# An antibody Fv against a helical face of a Belliella kenyensis regulator

A tryptophan stands out from this helical site, with other aromatic residues and a few charged ones around it. The target is a winged helix-turn-helix transcriptional regulator from Belliella kenyensis, possibly just one domain of it. Every structure and change in binding described here comes from computation, and none is measured.

Target: MKSNHGHFKIQSNWISYNDTQKKILQHLFYHNQATISELVEVTGINDKTVRLYLNQFIDNEKVIDRLSDKQRDKNAKYAFKKL

Starting Fv: VH: EVQLQESGPSLVKPSQTLSLTCSVTGDSVTSLPWSWIRKFPGNKLEYMGYIFRRGSADYHPSLKSRISITRDTSKNQYYLQLNSVTTEDTATYYCASDYTPVWGAGTTVTVSS VL: DIVLTQSPATLSVTPGDSVSLSCRASQSVIGFLHWYQQKSHESPRLLIKYASERVSGIPSRFSGSGSGTDFTLSINSVETEDFGMYFCQQAAKSPTTFGGGTKLEIK

A model of the two together, with the target as the first chain:
């Protein structure tokens, strides 16, 4: 069995995520990647809150990557880190 | 309060197209993603696909070649079209929303000659 | 496709009994596992979302647990209105799939 660090970390933290966080994570697992606009669409939550949760997953949890070289790329894709 | 109601034929002949309507009340058909799910004899459930708020659809891969999910915002309805049906498509068909989690009452469709 | 295996297929109990229904996934679904109840002549009703979150209005005697591949729906002190079919659903990977169901029936 090969370890997937991101899967185990999300699984171990599962009960601590709120409903919106779980919807974001579900969408990324299901579709592999998404933009902010796509995540706003599926969650029904404003883009500031979506960005907040994504930044927590990037900075605190370290399970998601932002796929863009630019700091202000509104079309940036987000995806789970690859091992 | 969101309510969903399926309507359409109860009997369809093999090789024909099955067309079903879901009428949405209590919310706009553009406010949520809406789905079609079917239950076969023997209680097996199959998620068929859904339509996003923006109007595009995503389908179960095994159905992708013969399924279409569309909507009419002026009637507040969304639709299932399933082409080239066989007796294996006999099922109870439900419209549903994941967000308010509500299912319609379901409509039973028999495919028989 | 991710296959969900529910066991047992049928569970015969007396009101007041406590029961556990199993759902096992063919590969990890993490926590993207939902539980539905379908009573006779009714549409399915979502009970538990995301493995363990009880939906508003669902009695506290229903609880969900598990992660990864093994999930359990528990009903503490079954009531007469609880008899019917129970299904699990995974929403981790396309296409979303359901288990074959467990029938909860009166002994």

Binder residues carry HC or LC, for heavy or light chain, and unprefixed residues are the target's. Numbering runs sequentially along each chain, without an antibody scheme.

The light chain makes most of the starting contacts, meeting W14, Q26, F29, Y30 and the charged pair D19 and K22. The heavy chain reaches E41 and V42.

## The face around W14

Step 1 mutates R to D at HC position 53 and F to R at LC position 32. HC R53 rests against E41, and LC F32 against W14, L25, Q26 and F29. If we introduce both, the prediction is much looser binding. No reliable pose emerges. An acid beside E41 and a charge in a largely nonpolar patch are both plausible costs.

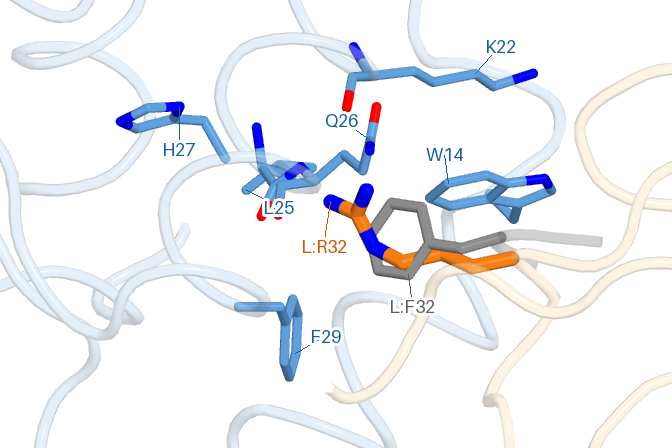
F to R at LC position 32, laid onto the earlier pose near W14, L25, Q26 and F29, with the old side chain gray, the new one orange and target residues blue. Throughout, dashed lines are the polar contacts of just the one model drawn; the text follows the consensus of the predictions, so the two can differ.

Step 2 returns to the start, with G to N at LC position 31 and E to W at LC position 53. LC G31 grazes W14, while LC E53 forms a salt bridge with K22 and lies near the like-charged D19. Against the target, this form is predicted to perform worse than the best design so far. Its placement is uncertain. Losing the salt bridge may outweigh any relief from repulsion.

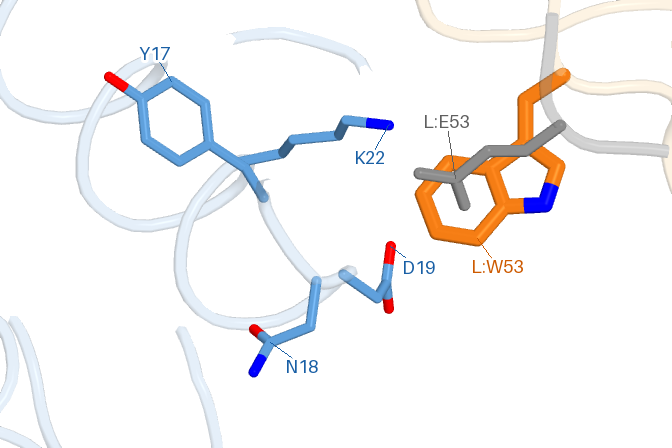
E to W at LC position 53, with Y17, N18, D19 and K22.

Step 3 makes three LC mutations: G to D at position 31, K to Y at 49 and S to Y at 94. The old residues respectively skim W14, form a salt bridge with D19 and lean on Y30. For this variant, we'd expect far weaker binding. The model cannot settle on a pose. Tyrosine cannot replace the charge that D19 pairs with, though any of the three could contribute.

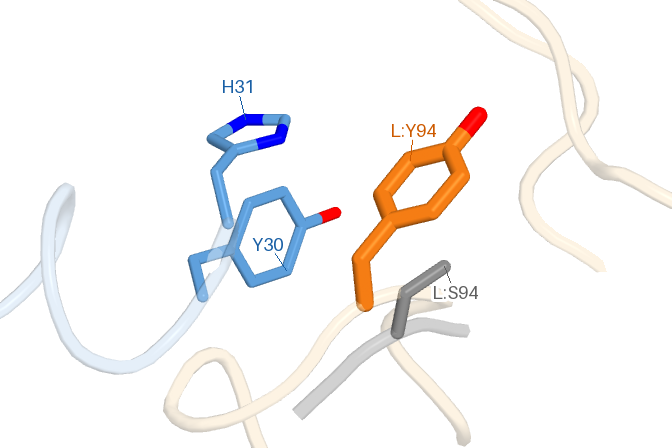
S to Y at LC position 94, with Y30 and H31.

Step 4 tries F to Y at LC position 32, within the W14 and F29 patch, and S to N at LC position 94, against Y30. With these in place, the model predicts looser binding. The new contacts are unresolved. Burying a tyrosine hydroxyl without a partner could be costly, but that effect is not isolated.

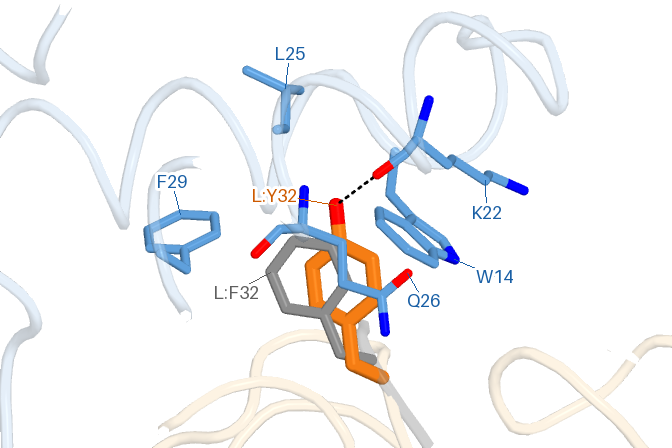
F to Y at LC position 32, with W14, L25, Q26 and F29.

Step 5 changes I to S at LC position 30, F to G at 32 and Y to I at 50. LC I30 covers H7, I10, Q11, W14 and F29, next to the LC F32 patch. LC Y50 lies against W14 and K22 and hydrogen bonds to Q26 and the W14 backbone. This form is modelled to perform far worse than the best design so far. It has no dependable pose, probably because so much of the surface enclosing W14 is gone.

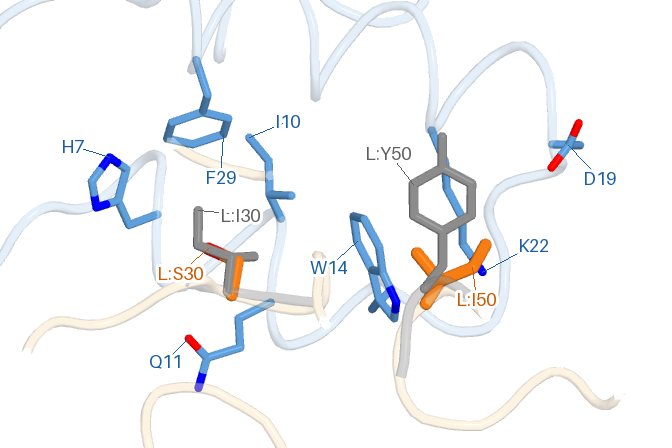
Y to I at LC position 50 and I to S at 30, laid onto the earlier pose near Q11, W14, K22 and F29.

## The E41 edge and the light-chain loops

Step 6 pairs R to D at HC position 54, which has no lasting target contact, with G to N at LC position 31, at the fringe of W14. We'd expect this variant to bind far more weakly. Its position on the target is unclear, and the sparse original contacts do not explain so large a drop.

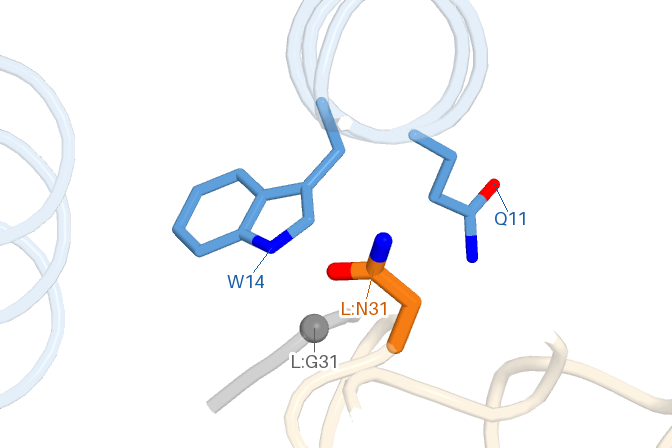
G to N at LC position 31, with Q11 and W14.

Step 7 combines R to K at HC position 54, G to D at LC position 31 and Y to P at LC position 50. Of the old residues, only LC Y50 engages the target substantially, through W14, K22 and Q26. Introducing these gives much looser predicted binding. No convincing complex appears. Proline removes the aromatic ring and may also distort the loop.

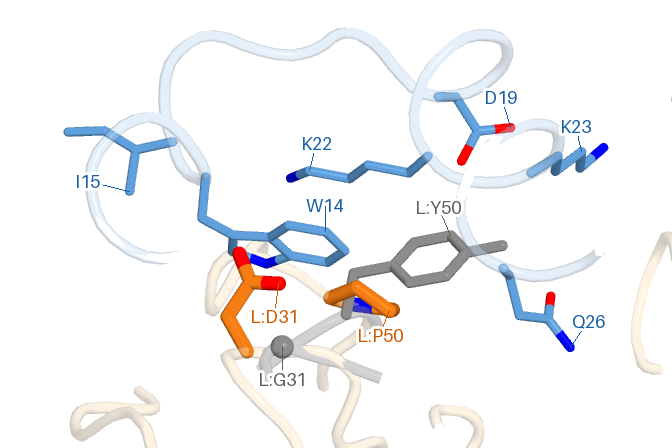
Y to P at LC position 50 and G to D at 31, laid onto the earlier pose near W14, K22 and Q26.

Step 8 mutates I to W at LC position 30, which sits between H7, W14 and F29, and K to N at LC position 49, the partner of D19. The computed performance is far worse than that of the best design so far. The pose is indeterminate. Tryptophan may crowd the site, and asparagine cannot keep the salt bridge.

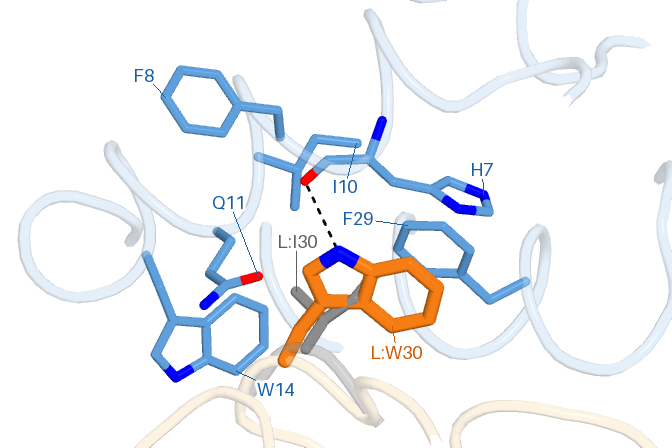
I to W at LC position 30, with H7, I10, Q11, W14 and F29.

Step 9 makes R to K at HC position 53, against E41, and S to F at LC position 52, which just brushes I15. We'd expect binding on par with the best design so far. HC K53 stays against E41 and adds a backbone hydrogen bond, LC F52 lies on W14 and I15, and HC Y50 gains a hydrogen bond to H31. Lysine appears to stand in for arginine, but the added contacts bring no clear predicted gain, and the starting design stays.

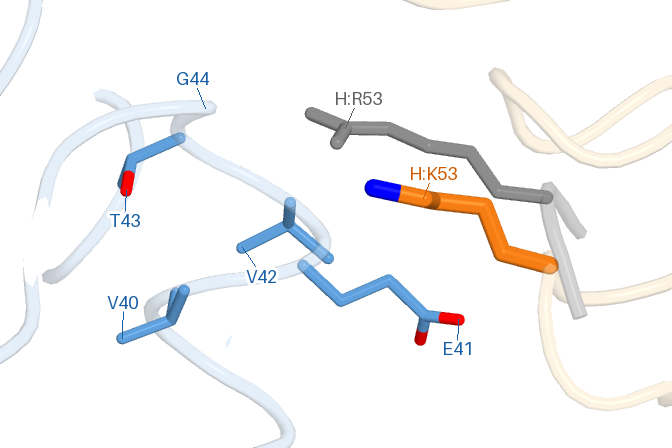
R to K at HC position 53, with V40, E41 and V42.

Step 10 changes I to Y at LC position 30, G to A at 31 and Y to D at 50. All three old residues border W14, though LC G31 only faintly. If we introduce this set, we see much looser binding in the model. The Fv finds no trustworthy placement. Aspartate gives up ring packing and brings another acid toward D19, while tyrosine may fit poorly in place of isoleucine.

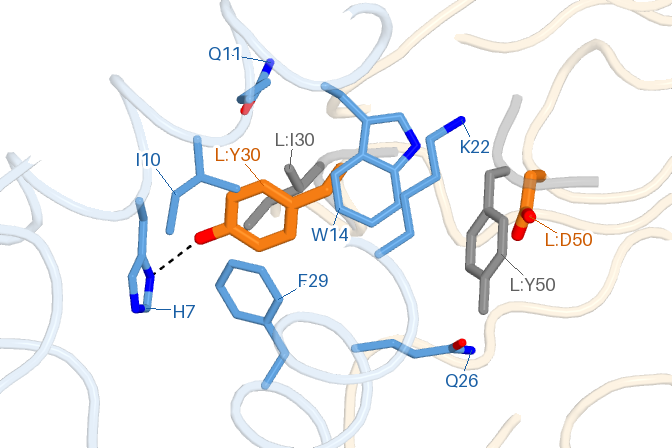
I to Y at LC position 30 and Y to D at 50, with Q11, W14, K22 and F29.

Step 11 takes F to Y at LC position 32, Y to N at 50 and S to N at 94. The first two old residues flank W14, and the third meets Y30. This form is predicted to perform far worse than the best design so far. Again the pose is uncertain. Step 4 shares the other two mutations and drops less, which suggests that losing LC Y50 adds a cost of its own.

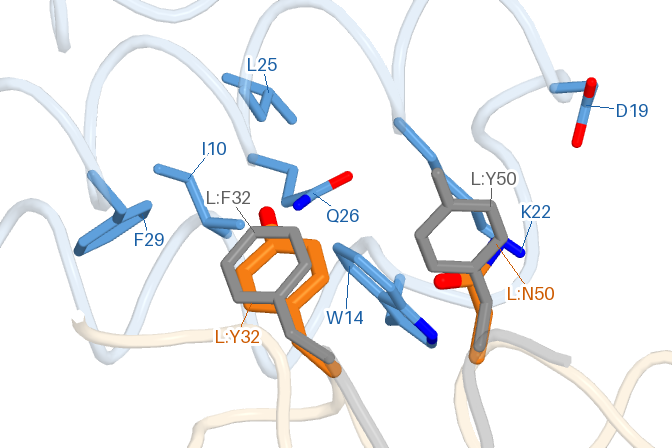
F to Y at LC position 32 and Y to N at 50, laid onto the earlier pose near W14, K22, Q26 and F29.

## The Q26 to H31 stretch

Step 12 mutates A to L at LC position 92, which hardly reaches F29 and Y30, and S to N at LC position 94, which rests on Y30. For this variant, we'd expect stronger binding. LC L92 now packs against F29, LC N94 adds a hydrogen bond to Y30, and LC S28 gains one to H7. Leucine probably fills space that alanine leaves open, while the amide suits the polar side of tyrosine. Both are carried forward. LC N94 also appears in step 4, so the drop there more likely comes from LC Y32.

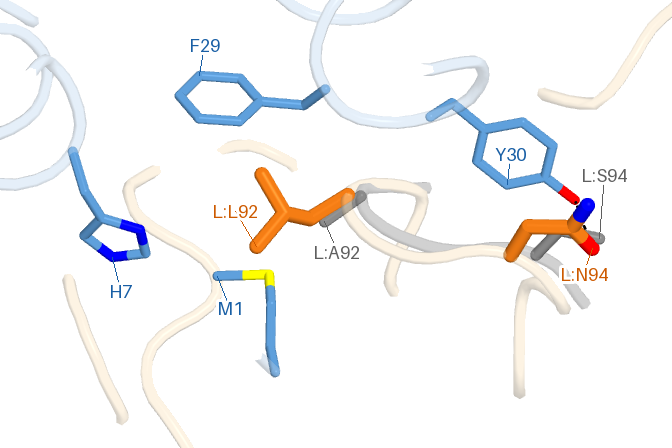
A to L at LC position 92 and S to N at 94, with H7, F29 and Y30.

Step 13 adds G to Q at LC position 31, still only skirting W14, and A to D at LC position 91, which has a backbone hydrogen bond with Q26. With both introduced, predicted binding is tighter. LC Q31 lies against W14, and LC D91 keeps its bond while packing on Q26. HC R54 now meets E41 and LC T96 hydrogen bonds to Y30, although LC I30 leaves W14 and the LC S28 bond to H7 disappears. Glutamine may reach W14 in a way the shorter replacements cannot, but the credit belongs to the pair. Both are kept.

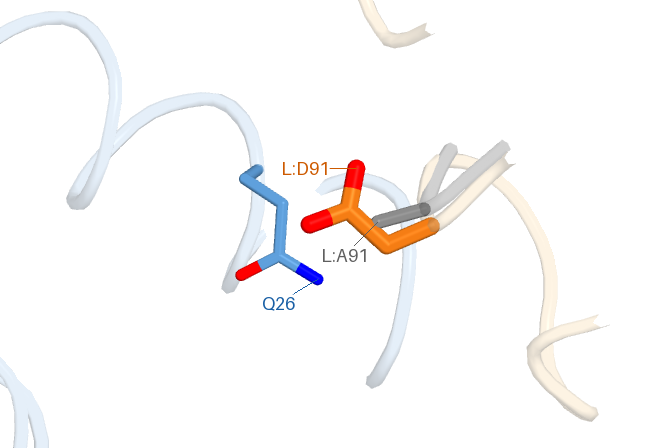
A to D at LC position 91, with Q26.

Step 14 makes three HC mutations: L to D at position 32, D to S at 58 and D to K at 98. HC D58 touches H31, and the other two have no persistent target contact. This form is computed to perform better than the best design so far. HC S58 only grazes Y30 and H31, HC K98 just reaches Q26, and HC D32 makes no stable contact. These contacts do not explain the gain. All three are retained.

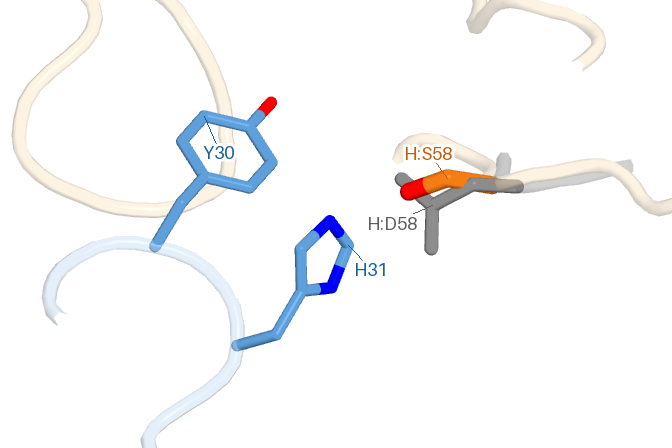
D to S at HC position 58, with Y30 and H31.

## K22, K23 and the neighboring aromatics

Step 15 tries R to V at HC position 53, now only in light contact with E41, and Y to S at LC position 50, which lies on W14 and K22. We'd expect far weaker binding than for the best design so far. No pose is well supported. As with the other replacements of LC Y50, the missing ring is a likely cause.

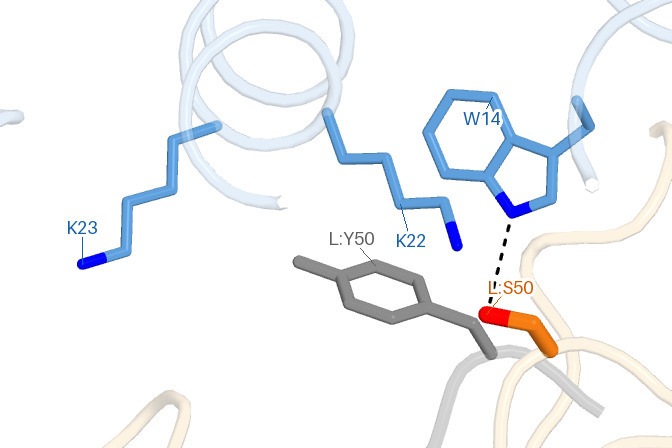
Y to S at LC position 50, with W14, K22 and K23.

Step 16 changes Y to D at HC position 99, now against K23, and L to V at LC position 92, which packs on F29 and shares a backbone-to-backbone hydrogen bond with Y30. If we introduce these, modelled binding is looser. Yet HC D99 gains a salt bridge with K23, LC V92 keeps both contacts, and HC F52 and HC R53 pack on H31 and E41 respectively. Perhaps the smaller side chains bury less surface, and an exposed salt bridge cannot compensate.

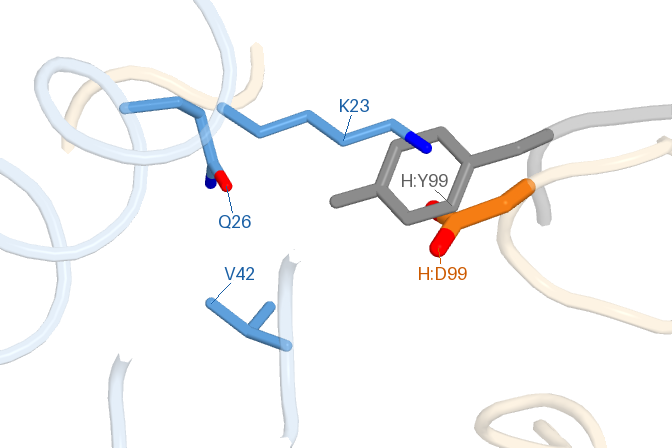
Y to D at HC position 99, with K23, Q26 and V42.

Step 17 mutates N to R at LC position 94 and T to Y at LC position 96, where both old residues hydrogen bond to Y30. This form is predicted to perform far worse than the best design so far. Its docking is unresolved. The bulkier side chains probably disrupt the close polar fit around Y30.

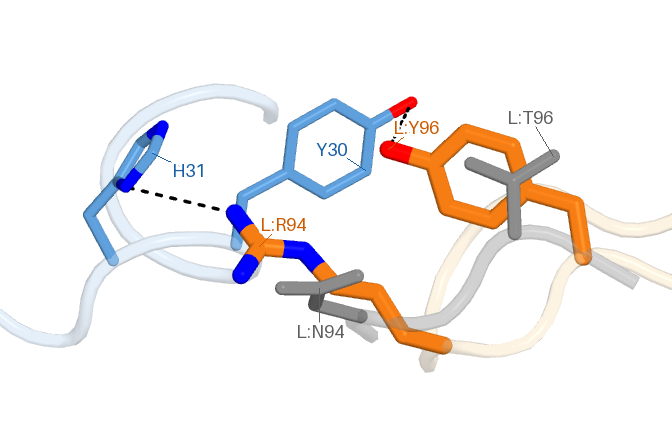
N to R at LC position 94 and T to Y at 96, with Y30 and H31.

Step 18 pairs G to V at HC position 55, which has no regular target contact, with F to N at LC position 32, which meets W14, L25, Q26 and F29. For this variant, we'd expect much weaker binding. No credible pose results. Asparagine probably leaves the nonpolar patch underfilled, and valine may also strain the HC loop.

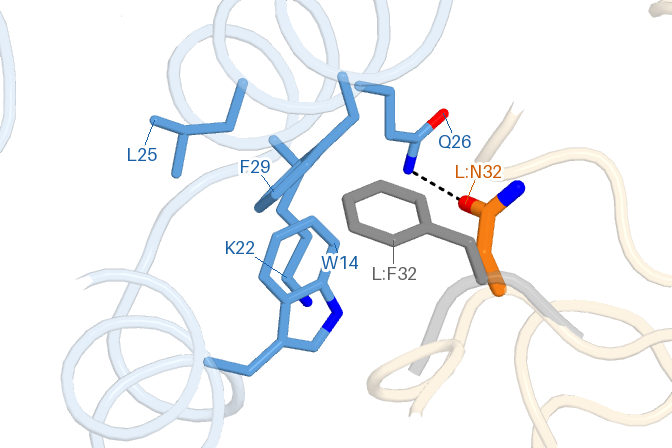
F to N at LC position 32, with W14, L25, Q26 and F29.

## What this target wants

The best design overall comes from step 14 and carries the mutations of steps 12, 13 and 14. Its predicted binding is far better than the start's, and its interface is modelled with confidence.

Final Fv: VH: EVQLQESGPSLVKPSQTLSLTCSVTGDSVTSDPWSWIRKFPGNKLEYMGYIFRRGSASYHPSLKSRISITRDTSKNQYYLQLNSVTTEDTATYYCASKYTPVWGAGTTVTVSS VL: DIVLTQSPATLSVTPGDSVSLSCRASQSVIQFLHWYQQKSHESPRLLIKYASERVSGIPSRFSGSGSGTDFTLSINSVETEDFGMYFCQQDLKNPTTFGGGTKLEIK

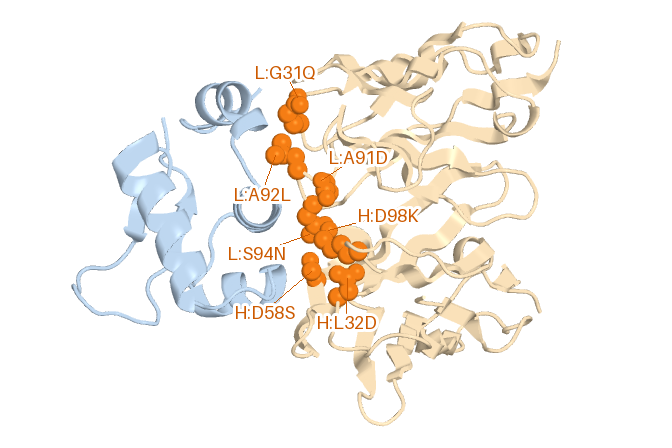
The whole final complex, with the target pale blue, the binder pale orange and side chains that differ from the start as orange spheres.

The predictions favor a close-fitting core around W14 and F29: phenylalanine at LC 32, tyrosine at LC 50 and isoleucine at LC 30. Every variant that alters one of these fares worse, though always with other mutations present. Beside this core, they favor leucine at LC 92 against F29, glutamine at LC 31 against W14 and aspartate at LC 91 against Q26.

Y30 appears to suit compact hydrogen-bonding residues, LC N94 and LC T96. D19 and K22 are matched by the opposite charges of LC K49 and LC E53. On the heavy chain, the model places Y50 (HC) at H31, F52 (HC) against H27, E41 and V42, R54 (HC) at E41 and Y99 (HC) along K23.

The predictions argue against shrinking or charging the core, crowding Y30, giving up the existing salt bridges, or assuming that a new salt bridge will repay lost packing.